# Editing a minibinder against a bacterial DUF2442 protein

The target is a bacterial DUF2442 domain-containing protein, or possibly one domain of it: MFPKVVQVVPMKDYTVYVYFEDGKIVCYDMKNMLDKEIFKPLKDISVFTDTCTVMNDTLAWDISGNRDACKCIDIDPDTLYELPYCKEKIA

The starting design is a minibinder of 64 residues: GIVFELRVRTDDPRLIRSLRRAARRRARAIREAAKDEPGVAFDLSSAAIGDELYIALERRRVPQ

All structures and binding effects described here are computed predictions, not laboratory measurements.

## The site

The binder's second strand runs alongside a short target strand, with backbone hydrogen bonds joining binder L44, S46 and A48 to target D76, D74 and C72. From the binder's helix, R20, R24, R28 and R31 form salt bridges with an acidic patch made of target D74, D76 and D78. A target loop offers hydrophobic I38 to binder A47 and Y54, and K36 to binder E58.

Each variant is built on the best design so far and compared with it.

## S46Y

S46Y is predicted to bind better than the starting design. On the binder's second strand, serine hydrogen-bonds to target D74. Tyrosine gives up that side-chain bond but keeps the backbone pairing and lies against target D74 and D76. The broader contact may explain the gain, and the edit is carried forward.

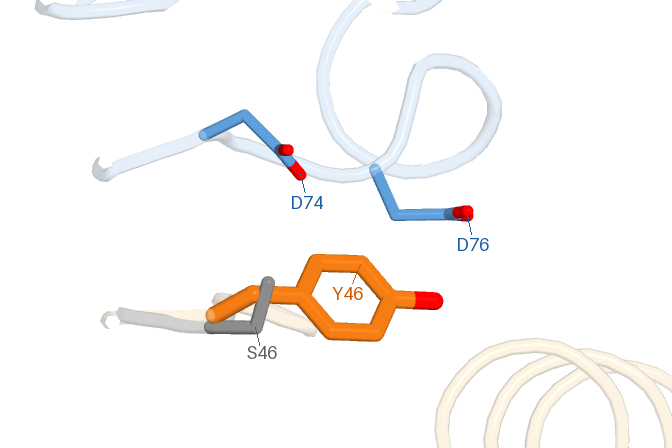
S46Y beside target D74 and D76, with the old side chain in gray, the new one in orange and target residues in blue. Throughout, dashed lines are the polar contacts of just the one model drawn; a bond that most other predictions lack is treated as absent in the text.

## I2T/L44I

I2T/L44I is expected to reduce affinity greatly. Binder I2, on the first strand, only grazes target K36, and threonine makes no lasting contact. Isoleucine at 44 retains leucine's contacts with target D76 and T79, but nearby binder F42 loses its backbone hydrogen bond to T79. Branching close to the backbone may disturb the strand, although neither edit is isolated. Both are dropped.

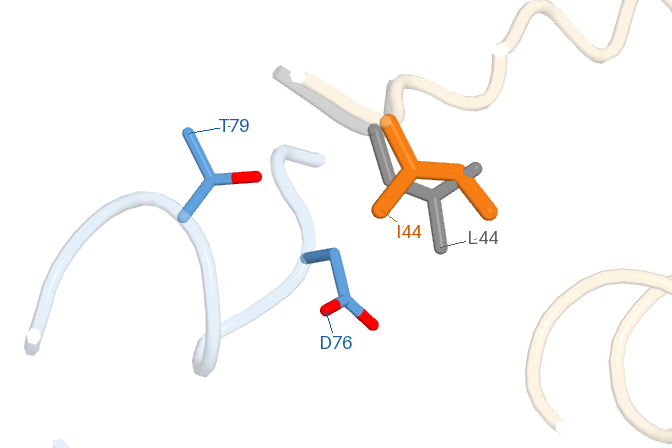
L44I with target D76 and T79.

## F42K/A47L

The F42K/A47L variant is predicted to bind far worse and is set aside. Both positions lie on the binder's second strand. Lysine at 42 loses the backbone bond to target T79, while leucine at 47 meets target D74 in place of I38 and F39. Either the missing bond or the lost hydrophobic contact could be responsible.

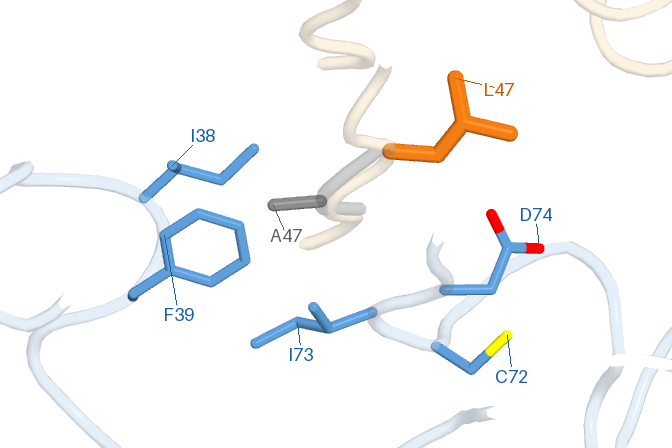
A47L among target I38, F39, I73 and D74.

## L44Y

L44Y is predicted to be deleterious. Tyrosine still touches target D76 and keeps the bond to target T79, but its backbone no longer pairs with that of D76. The ring may be too bulky to let the chains lie close together, so leucine stays.

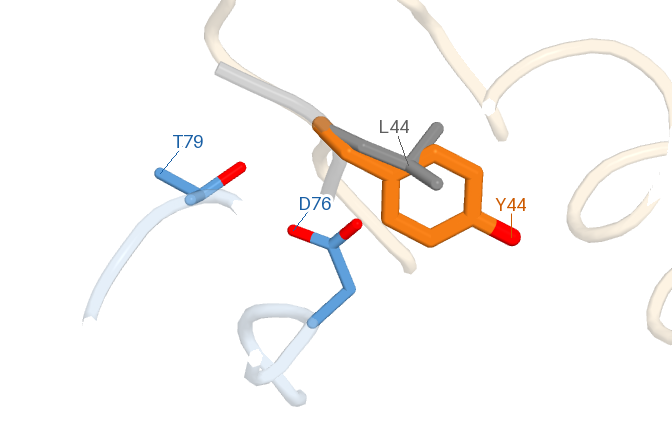
L44Y next to target D76 and T79.

## L44G

L44G is expected to enhance affinity greatly. Glycine gives up leucine's side-chain contact with target D76 while preserving the backbone bonds to D76 and T79. Binder R31 gains a salt bridge to target D76, and binder Y46 a hydrogen bond to the backbone of target C70. Removing the side chain plausibly makes room for R31 and a closer fit. The best design so far now carries L44G/S46Y.

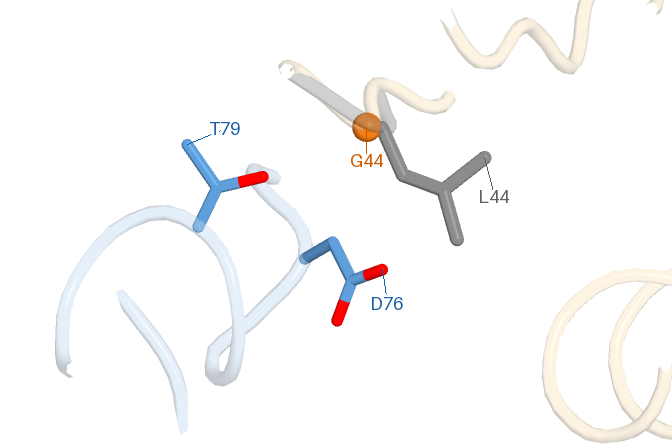
L44G alongside target D76 and T79.

## R31V/F42L

With R31V/F42L, predicted binding is far worse. Before the edits, R31 on the binder's helix forms salt bridges with target D76 and E82, and both it and binder F42 hydrogen-bond to target T79. The variant cannot be placed reliably on the target, so its contacts are unknown. Valine cannot replace arginine's charge, but F42L may also contribute. Neither is kept.

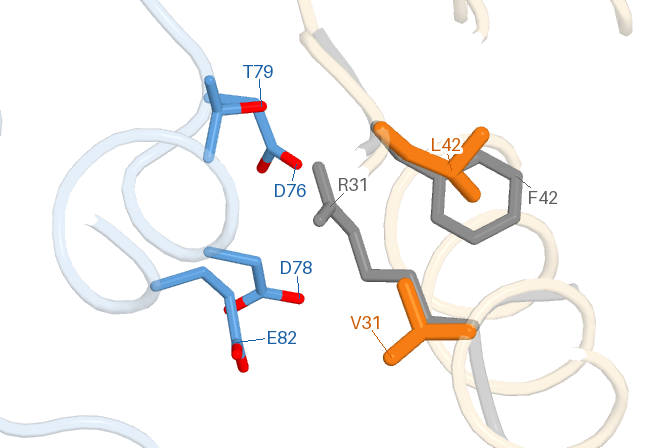
R31V/F42L with target D76, D78, T79 and E82.

## R31H

R31H is predicted to be neutral. Histidine loses arginine's salt bridges but rests against target D78 and E82 and hydrogen-bonds to E82. A polar side chain that reaches the acidic patch therefore seems sufficient here. With no clear gain, arginine remains.

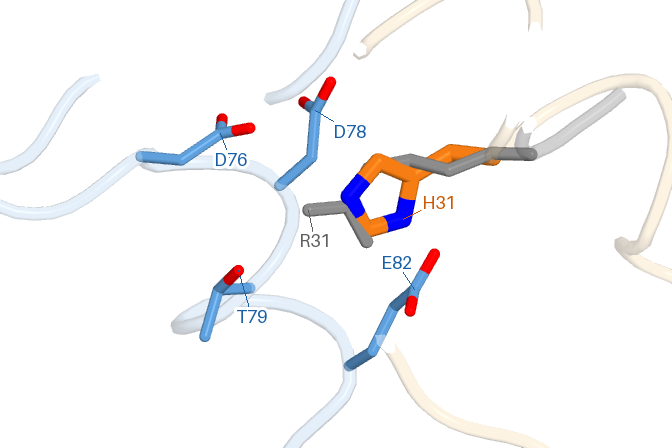
R31H near target D76, D78, T79 and E82.

## G44L/Y46Q

G44L/Y46Q is expected to reduce affinity sharply and is discarded. Backbone pairing survives at both positions, but glutamine loses tyrosine's contact with target C72 and its bond to target C70, while leucine again leans on target D76. The earlier benefit of glycine suggests that restoring leucine accounts for some of the loss, though glutamine's share is unknown.

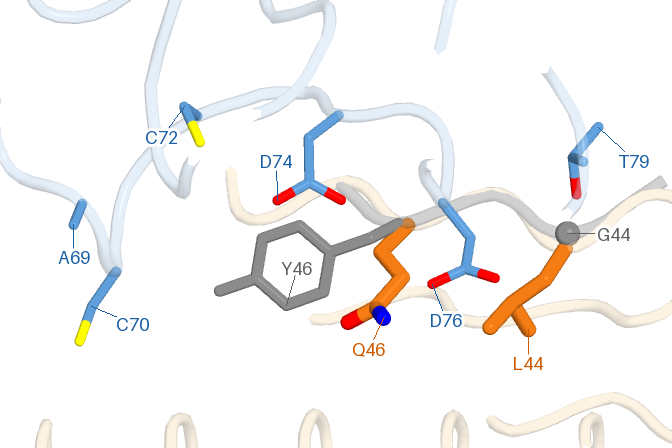
G44L/Y46Q with target C70, C72, D74, D76 and T79.

## Y46S/A56L

Y46S/A56L is predicted to be beneficial. On the binder's third strand, A56 has no stable target contact, whereas leucine reaches target I38. Serine at 46 trades the ring's contacts for its original hydrogen bond to target D74, and binder R7 gains a salt bridge to target E37. Covering hydrophobic I38 is a plausible source of the gain, but the edits cannot be credited separately. Both are kept, making L44G/A56L the best design so far.

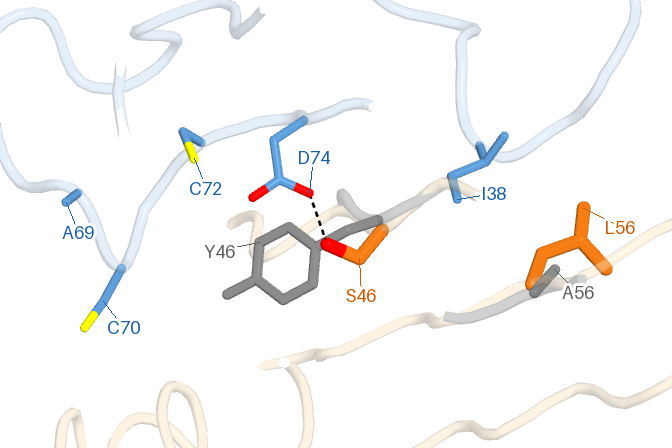
Y46S/A56L with target I38, C70, C72 and D74.

## F42Y/S46E

The F42Y/S46E variant is predicted to bind worse. Tyrosine at 42 preserves the backbone bond to target T79. Glutamate at 46 keeps the strand pairing but puts a negative charge beside target D74, where serine offered a hydrogen bond. Binder R20 also loses its bonds to the backbone of target C70 and C72. Repulsion is a likely cause, though F42Y cannot be excluded, and the pair is dropped.

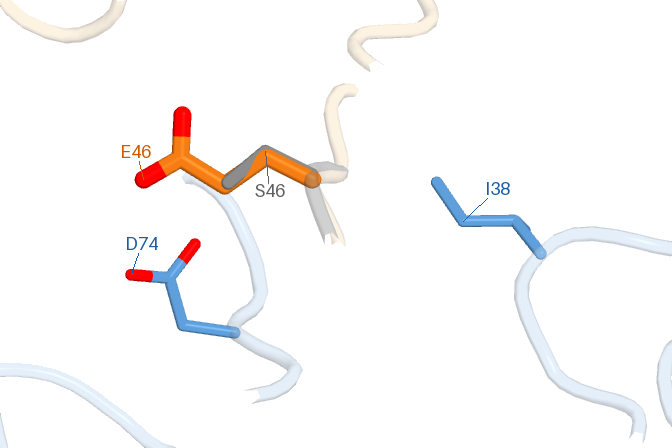
S46E near target I38 and D74.

## A47L

On its own, A47L is expected to leave affinity about the same, and it is not adopted. Like alanine, leucine sits against target I38 and I73, so the extra bulk finds no new partner. This tolerance points toward F42K as the problem in F42K/A47L, but only tentatively, because the surrounding design and leucine's contacts differ.

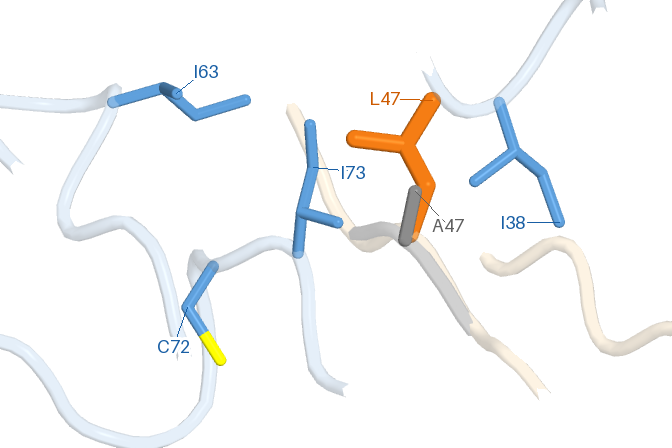
A47L among target I38, I63, C72 and I73.

## D11W/R25F

D11W/R25F makes no appreciable difference to predicted binding. In a binder loop, tryptophan at 11 only brushes target K71, as aspartate does. On the helix, phenylalanine at 25 makes fuller contact with target F2 than arginine, while binder R17 loses touch with target C70. Aromatic surface at these margins seems to add little, and neither edit is retained.

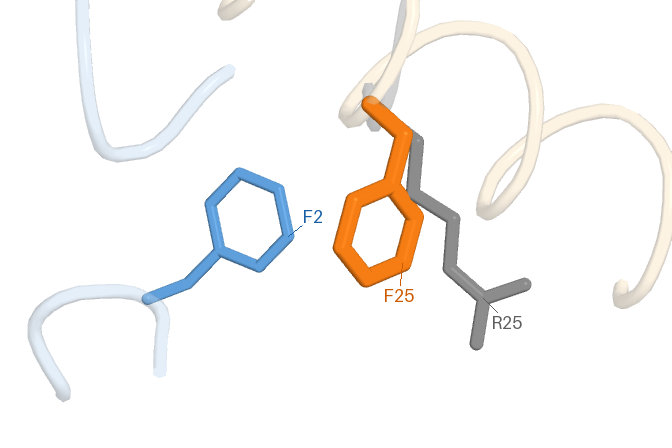
R25F beside target F2.

## R17V/A47S

R17V/A47S is predicted to be neutral. On the binder's helix, the shorter valine hardly reaches target C70, which arginine contacts. Serine at 47 stays against target I38 but loses target I73. These contacts appear dispensable, or are offset as binder I49 meets target I63. The best design so far is unchanged.

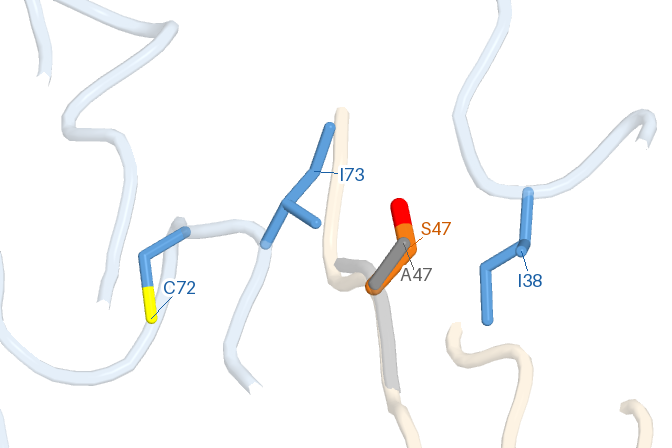
A47S with target I38, C72 and I73.

## A27G

A27G is expected to have little effect on affinity. Alanine on the binder's helix only skims target D76, and glycine makes no lasting contact, so the interface has little to lose. Glycine generally destabilizes helices, but no such cost is evident here. Alanine stays.

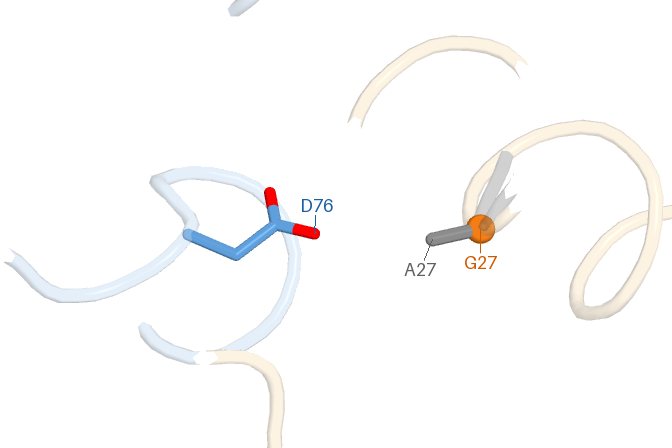
A27G near target D76.

## G44R

G44R is predicted to be strongly deleterious. Glycine's backbone bonds to target D76 and T79, whereas the arginine variant has no dependable bound arrangement to inspect. Although a positive charge might seem suited to D76, the result fits the inference from leucine and tyrosine that this position has little room. Glycine is retained.

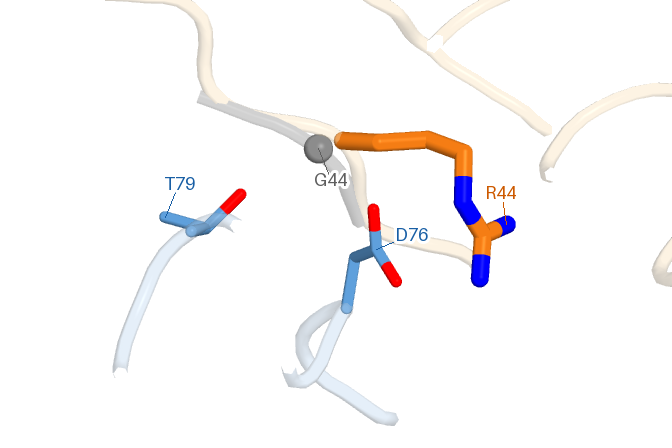
G44R with target D76 and T79.

## S46P

S46P is predicted to bind far worse and is rejected. Proline keeps a backbone hydrogen bond with target D74 but loses serine's side-chain bond. Binder P13 and R20 also lose contacts with target C70, as does binder R24 with target F2. Proline has a constrained backbone and no amide hydrogen, so it may distort the strand and shift the helix.

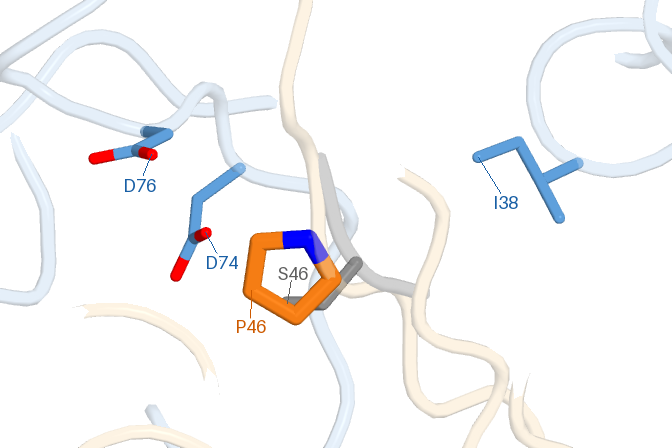
S46P near target I38, D74 and D76.

## R7K/R24D

For R7K/R24D, a large reduction in affinity is expected. Lysine on the binder's first strand preserves the salt bridge to target E37. Aspartate on the helix loses arginine's salt bridge to target D74 and its contacts with target F2 and P77, and binder R20 and R28 lose bonds to the target backbone. Charge reversal facing the acidic patch is the likelier cause, although it is not tested alone. Neither edit is kept.

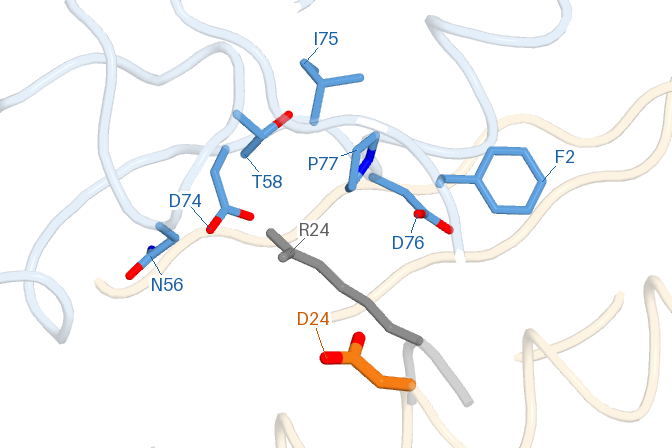
R24D with target F2, D74, D76 and P77.

## The final design: L44G/A56L

The best design overall carries L44G/A56L and is predicted to bind far better than the start: GIVFELRVRTDDPRLIRSLRRAARRRARAIREAAKDEPGVAFDGSSAAIGDELYILLERRRVPQ

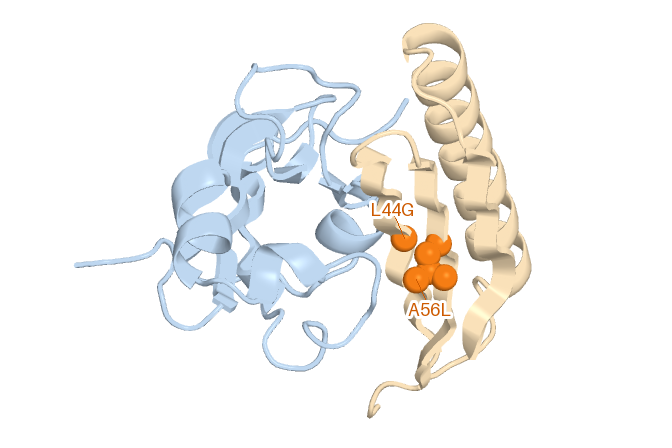
The final complex, with the target in pale blue, the binder in pale orange and the L44G/A56L positions marked by orange spheres.

## What this target wants from a binder

The predictions favor a binder strand that pairs closely with the target backbone through positions 44, 46 and 48, an arrangement modelled with confidence in the final design. Glycine is the preferred residue among those tried at 44. Position 46 accepts serine, which hydrogen-bonds to target D74, or tyrosine, which lies against it. Phenylalanine is the safest choice at 42, although it is never edited alone.

Beside the strand, the predictions favor a positively charged helix face, with binder R20, R24, R28 and R31 meeting the target's acidic patch. Histidine can also serve at 31. Hydrophobic cover for target I38 comes from binder A47, Y54 and L56, with leucine at 56 favored in combination with serine at 46. Binder positions 11, 17, 25, 27 and 47 tolerate the edits tried on the final design but gain nothing from them.

The predictions argue against bulky side chains at binder position 44 and proline at 46. With less certainty, because the evidence comes from paired edits, they also disfavor a nonpolar residue at 31 and negative charge at 24 or 46, close to target D74.